The binder covers a surface of a bacterial DUF2914 domain-containing protein made of a beta strand, parts of the strands nearby and an adjoining loop. It is a minibinder of 77 residues.

Target sequence: MPLRSSDIRVAVVFGPGMKIRPIWFDLNRKQHTILQITNSWRDKKGETAFMHFHVTDEGALYELVYNMSDASWKLEQIEVL

Starting binder sequence: DNLLIVIIAPPLPDDSRDFEMYIYDENGNLLAELKVVDGVVYPRSILTDKQREAAKALLREFMSSKAVDAVFALLDQ

At the start, Ile5, Ile7 and Ala9 in the binder's first strand form backbone hydrogen bonds with the target's Phe14, Val12 and Val10. The binder's first helix and the loop after it reach from the target's Gly15 and Met18 across to its Ala71. Every structure and every effect described here comes from computation, not from measurement.

Problem: What does T48S do to binding?

Solution: Nothing notable; predicted binding holds steady. Neither threonine nor serine at this binder loop position keeps in touch with the target. A few contacts appear elsewhere, including a salt bridge from binder Glu20 to target Arg9, but the starting design remains the best so far.

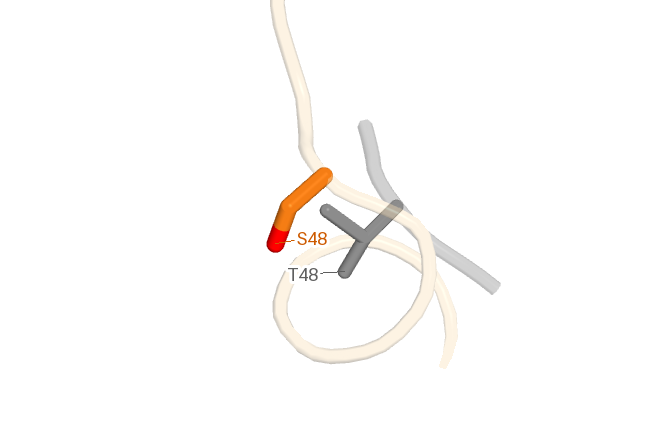
T48S is shown with the old side chain gray and the new one orange; target residues, blue in these close-ups, are too distant to appear here. Dashes in these pictures mark polar contacts in a single prediction; only those that persist from model to model count as bonds in the text.

Problem: Does the I8L/L12R/F62G mutant bind more tightly or more loosely than the best design so far?

Solution: More loosely, by prediction, so it is dropped. In the binder's helix, Gly62 keeps the backbone hydrogen bond to target Tyr66 but loses the ring that lay against target Phe14, Met18, Lys19 and Ile20. In its strand, Leu8 gives up target Arg9, while Arg12 in its loop only grazes target Ser72. Lost packing at position 62 is a plausible cause, though the edits are not separated.

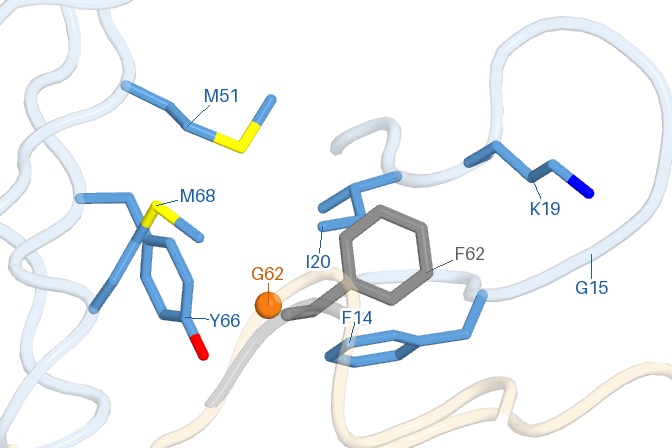
F62G is shown with target residues including Phe14, Lys19, Ile20 and Tyr66.

Problem: Would V6M/E61D/F62Q make binding weaker or stronger?

Solution: Probably neither; the prediction is roughly equal. Binder Gln62 still rests on target Phe14 and Ile20, though no longer on Met18 or Lys19. Binder Asp61 loses glutamate's hold on target Met18, and binder Met6, like the valine before it, only brushes the target. The helix seems able to spare some contacts, but the edits are not kept.

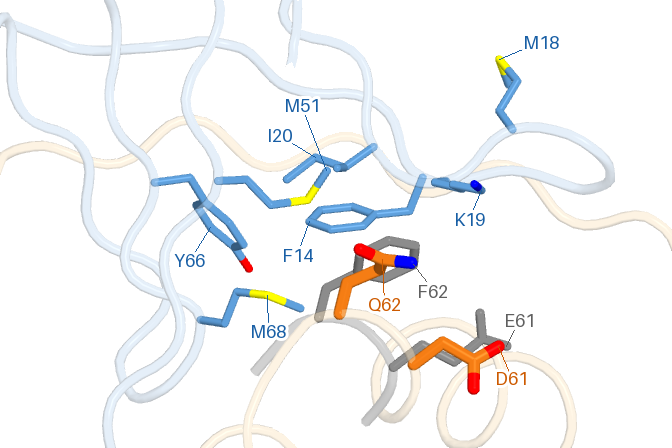
F62Q and E61D are shown with target residues including Phe14, Met18, Lys19 and Ile20.

Problem: How does the L59E mutant bind compared with the best design so far?

Solution: It is predicted to bind far more weakly, and is discarded. Leu59, in the binder's first helix, lies against target Phe14. With glutamate there, the binder cannot be placed reliably, so its new contacts are unknown. The likely trouble is the cost of burying a negative charge beside a nonpolar ring.

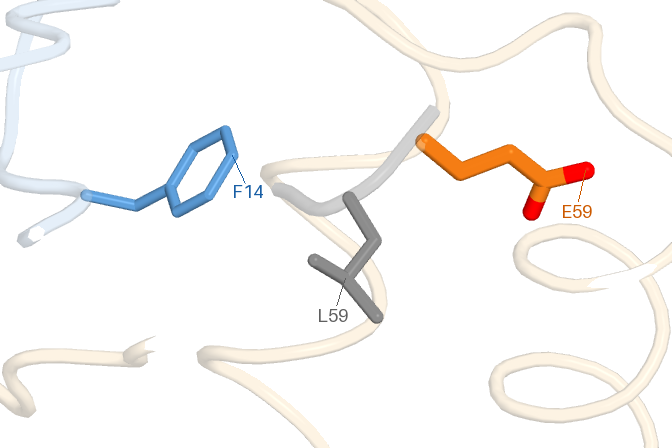
L59E is shown beside target Phe14.

Problem: If I introduce A67V, what happens to binding?

Solution: Predicted binding increases, and this becomes the best design so far. Ala67, in the binder's second helix, has no lasting target contact, whereas valine reaches target Asp70. Nearby, binder Met63 gains contact with target Phe14, and binder Ser64 pairs its backbone with that of target Ser69. The larger, branched side chain may fill a gap and help seat the preceding loop.

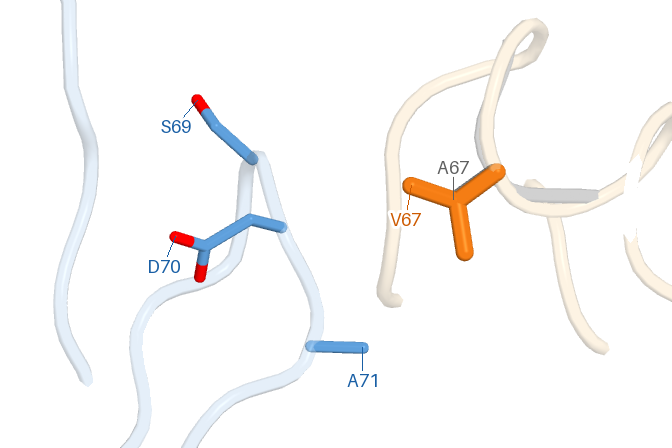
A67V is shown with target Ser69, Asp70 and Ala71.

Problem: For binding, is E61N an upgrade or a downgrade?

Solution: A predicted upgrade, carried forward along with A67V. In the binder's first helix, Asn61 stays against target Met18 but lacks glutamate's hydrogen bond to that residue's backbone. Binder Leu58 also gains contact with target Phe14. A neutral amide may be easier than a charge to accommodate beside methionine, enough to outweigh the lost bond.

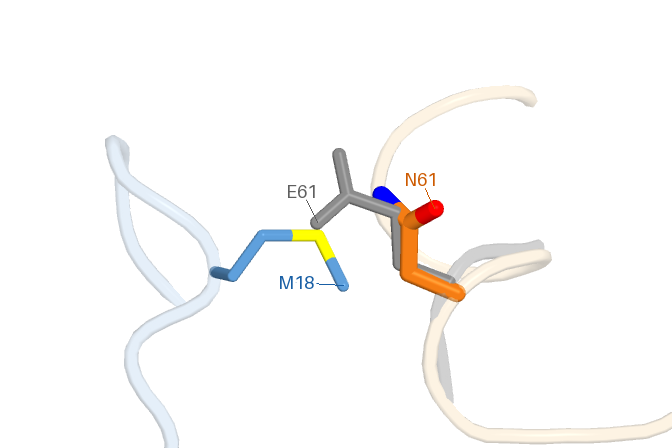
E61N is shown beside target Met18.

Problem: What does P13K do to binding?

Solution: Computed binding hardly moves, and the best design so far stands. Pro13, in the loop after the binder's first strand, has no settled partner. Lysine there comes near target Arg29, a like charge that offers no attraction and apparently does little harm.

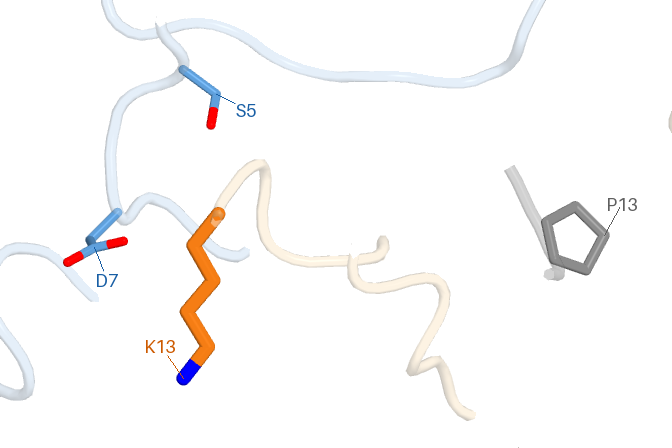
P13K is shown near target Ser5 and Asp7, with the old binder laid onto the new pose.

Problem: Could you tell me whether the L4E/P11S/P13K mutant binds more tightly or more loosely?

Solution: More tightly, as modelled, and all three edits join the best design so far. In the binder's strand, Glu4 settles on target Val13, which leucine only skimmed. Its loop also engages: binder Ser11, Leu12 and Lys13 meet target Ser72, Ala71 and Asp70, and binder Pro10 forms a backbone hydrogen bond with target Trp73. Replacing two rigid prolines may let the loop fit, but no single edit can take the credit, and P13K alone changes little.

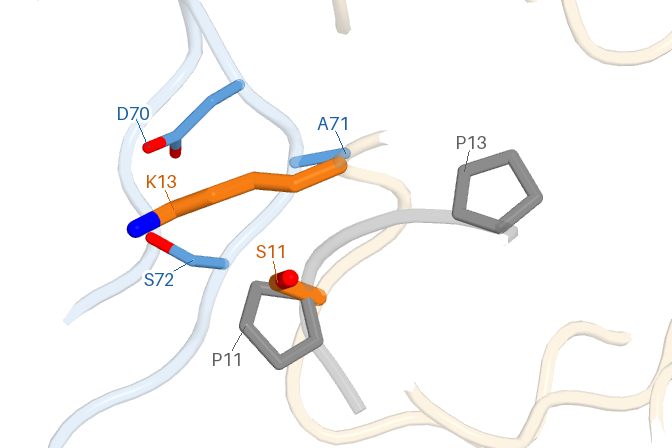
P11S and P13K are shown with target Asp70, Ala71 and Ser72.

Problem: Would the A9G mutant bind more weakly or more strongly than the best design so far?

Solution: Probably neither; the two are predicted to be about equal, and alanine stays. Binder Gly9 keeps the strand's backbone hydrogen bond with target Val10, which needs no side chain. The binder's loop loses its contacts with target Ala71, Ser72 and Trp73, suggesting that these are not essential.

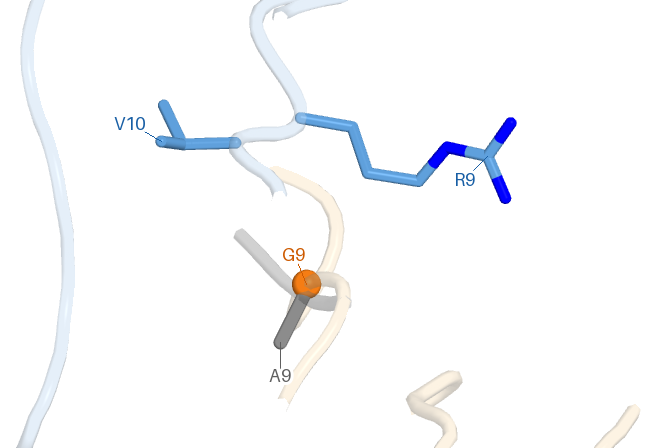
A9G is shown with target Arg9 and Val10.

Problem: How does the N2S/I5W/I8W mutant compare with the best design so far?

Solution: It is expected to bind more weakly, and is set aside. Binder Ser2 loses asparagine's contact with target Pro16. Binder Trp5 leans on target Val13 instead of pairing with Phe14, and binder Trp8 leaves target Arg9, Ala11 and Trp24 to pair with Val12. The bond from binder Ala9 to target Val10 also disappears. The bulky rings may push the strand out of register, though no edit is tested alone.

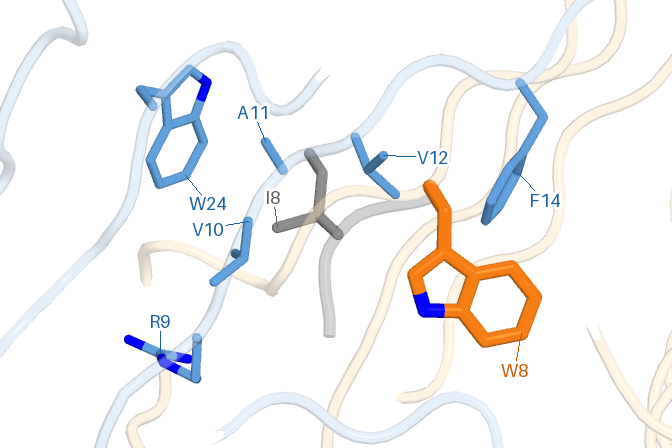
I8W is shown with target residues including Arg9, Ala11, Val12 and Trp24.

Problem: Suppose I introduce A9G/P10S/R17G. What happens to binding?

Solution: Predicted binding stays put, so the edits are not kept. Binder Gly9 and Ser10 preserve the backbone bonds with target Val10 and Trp73, and the serine adds a hydrogen bond to the backbone of target Ile8. That bond may merely replace one with water. Binder loop position 17 has no stable target contact either way.

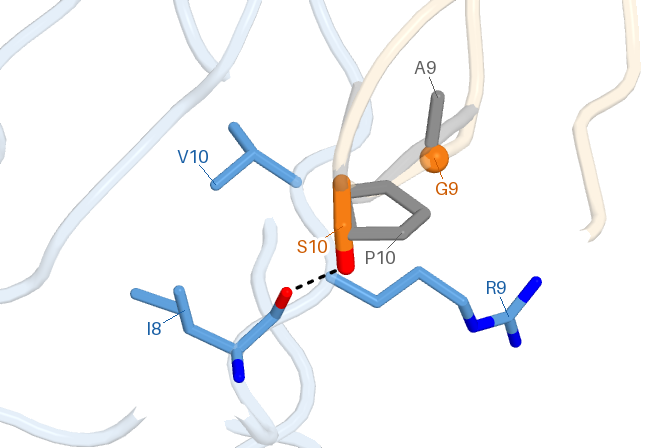
P10S and A9G are shown with target Ile8, Arg9 and Val10.

Problem: Is P10G/N61Q/K66E an upgrade or a downgrade?

Solution: Neither; the prediction is a sideways move, and nothing is carried forward. Binder Gly10 retains the backbone bond with target Trp73, and binder Gln61, another neutral amide, sits on target Met18 as asparagine does. The charge reversal at position 66, in the binder's second helix, falls where neither side chain engages the target.

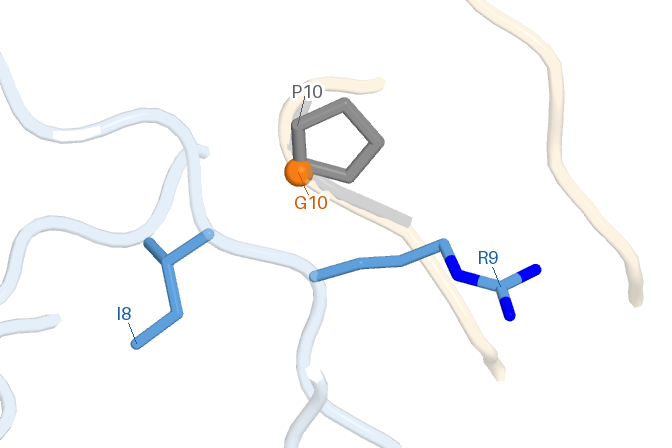
P10G is shown with target Ile8 and Arg9.

Problem: What does M63W do to binding?

Solution: It greatly weakens predicted binding, so methionine stays. Met63, between the binder's helices, nestles against target Phe14 and Ala71. Tryptophan trades that packing for a hydrogen bond to target Tyr66, while binder Ser11, Lys13 and Phe62 lose touch with target Ser72, Asp70 and Lys19. A rigid double ring probably cannot fit where the slender, flexible methionine does.

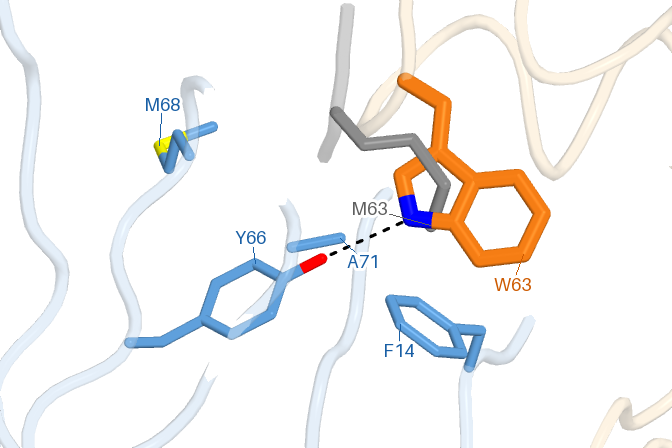
M63W is shown with target Phe14, Tyr66, Met68 and Ala71.

Problem: Does the R17G mutant bind more tightly or more loosely than the best design so far?

Solution: Neither; it is computed to bind about as well, and is not adopted. Neither arginine nor glycine at this binder loop position holds on to the target, so there seems to be little to lose.

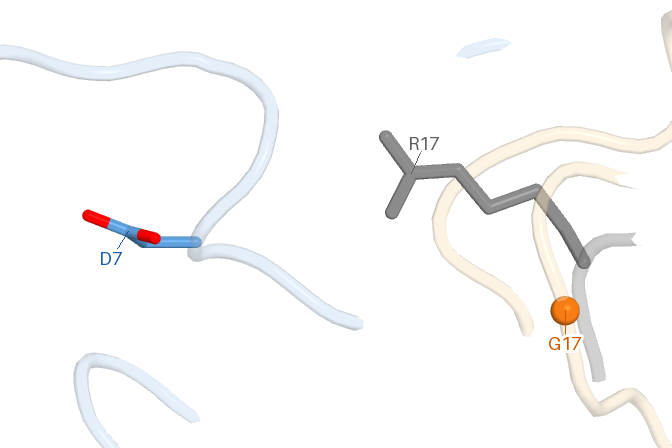
R17G is shown near target Asp7.

Problem: Would L3V/I7W/F62E make binding weaker or stronger?

Solution: Weaker, most likely, according to the prediction, and the mutant is dropped. Binder Val3, like leucine, scarcely meets the target. Binder Trp7 keeps its strand pairing and extends to target Ala71, while binder residues 11 to 13 leave target Ser72, Ala71 and Asp70. Binder Glu62 lies on target Phe14 and Ile20 but loses Met18 and Lys19. Crowding by tryptophan, a charge on a nonpolar patch, or both could be responsible.

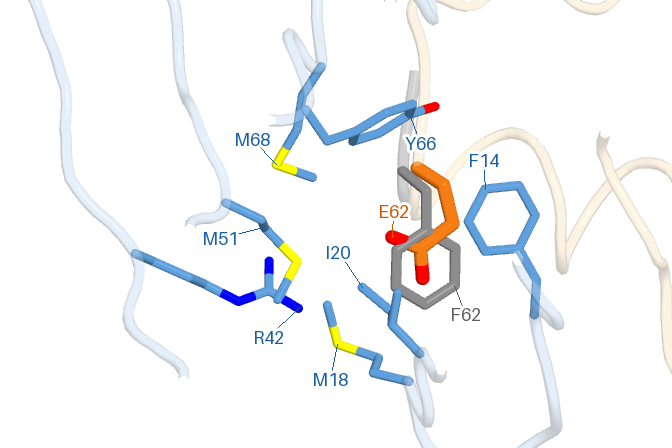
F62E is shown with target residues including Phe14, Met18, Ile20 and Tyr66.

Problem: How does the P10E mutant bind compared with the best design so far?

Solution: Its modelled binding is much the same, and proline stays. Glu10 in the binder's loop adds contact with target Ile8 and keeps the backbone bond with target Trp73. Serine and glycine keep that bond too, so the side chain here appears to matter little.

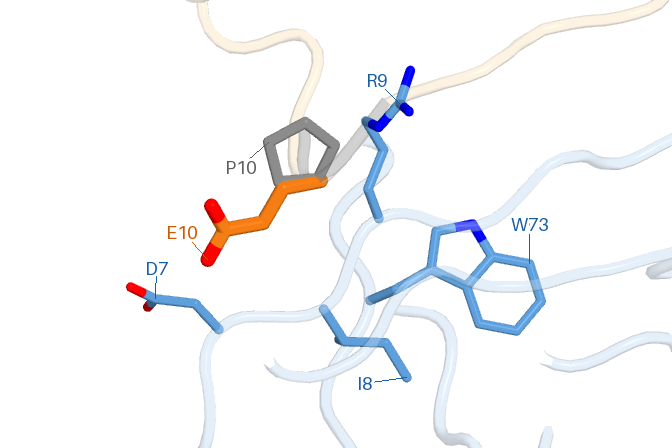
P10E is shown with target Asp7, Ile8, Arg9 and Trp73.

Problem: What happens to binding if I introduce F62V?

Solution: Predicted binding stays level, and the edit is not kept. Valine in the binder's helix gives up target Met18 and Lys19 but still covers target Phe14 and Ile20, with the backbone bond to target Tyr66 intact. An aromatic ring thus seems unnecessary for this nonpolar patch.

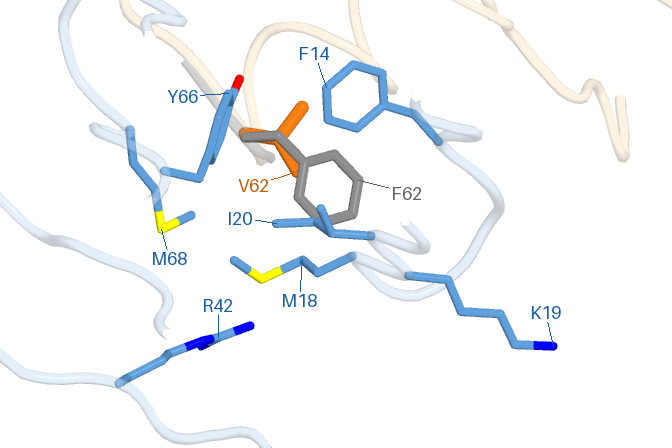
F62V is shown with target residues including Phe14, Met18, Lys19 and Ile20.

Problem: For binding, is E4D an upgrade or a downgrade?

Solution: Neither, by prediction, and glutamate stays. Aspartate in the binder's strand has the same charge and, though shorter, still reaches target Val13. Binder Phe62 loses contact with target Lys19 at no evident cost.

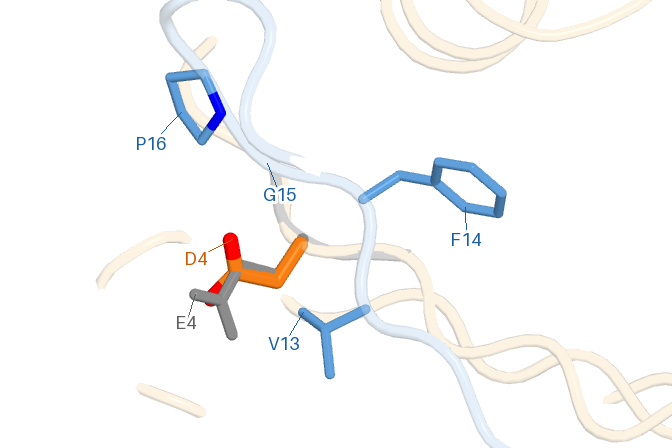
E4D is shown with target Val13, Phe14, Gly15 and Pro16.

Problem: What does L58T do to binding?

Solution: Nothing notable; binding is expected to hold steady, and leucine stays. Thr58 in the binder's first helix lies against target Phe14 and Gly15 just as leucine does, so a smaller, partly polar side chain appears sufficient.

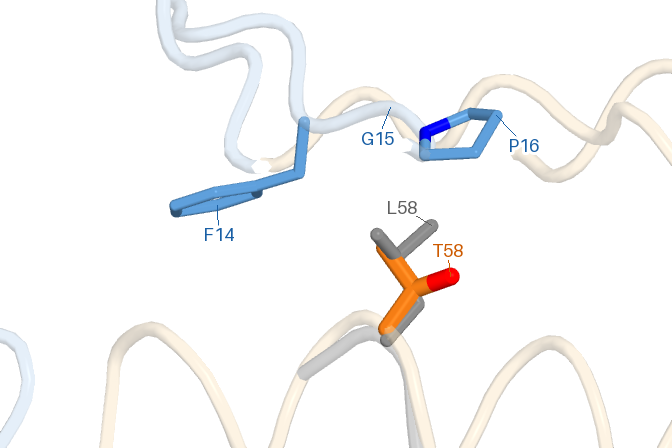
L58T is shown with target Phe14, Gly15 and Pro16.

The best design overall carries L4E/P11S/P13K/E61N/A67V. It is predicted to bind far better than the start, and its interface is modelled with confidence.

Final binder sequence: DNLEIVIIAPSLKDDSRDFEMYIYDENGNLLAELKVVDGVVYPRSILTDKQREAAKALLRNFMSSKVVDAVFALLDQ

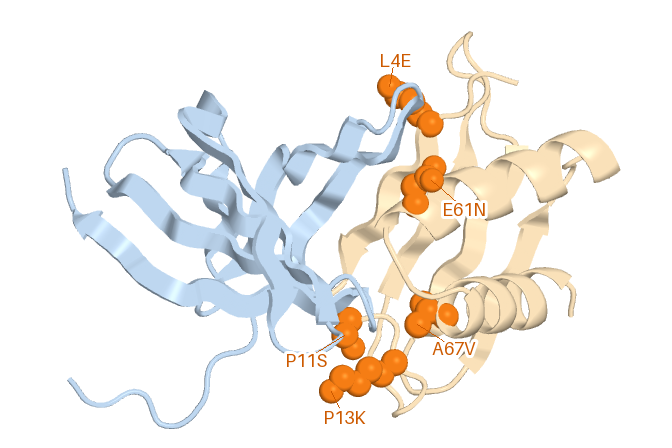
The whole final complex is shown with the target pale blue, the binder pale orange and the side chains that differ from the start as orange spheres.

Against this target, the predictions favor a binder strand that pairs in register, through positions 5, 7 and 9, with target Phe14, Val12 and Val10, while binder Ile8 covers target Arg9, Ala11 and Trp24. Around target Phe14 they favor nonpolar side chains of moderate size, notably binder Leu59 and Met63. Binder position 62 is more forgiving: phenylalanine, valine and, in a combined mutant, glutamine all serve, each uncharged and able to reach target Phe14 and Ile20.

At the margins, the predictions favor a neutral amide at binder position 61 beside target Met18, and valine at position 67 against target Asp70. Binder Glu4, Ser11 and Lys13 help as a group, while positions 10 and 17 tolerate very different side chains.

The clearest things to avoid are a negative charge at binder position 59 and a bulky ring at 63. The predictions also disfavor mutants with tryptophan in the pairing strand, or with glycine or glutamate at position 62, though those edits appear only in combination and their separate costs are uncertain.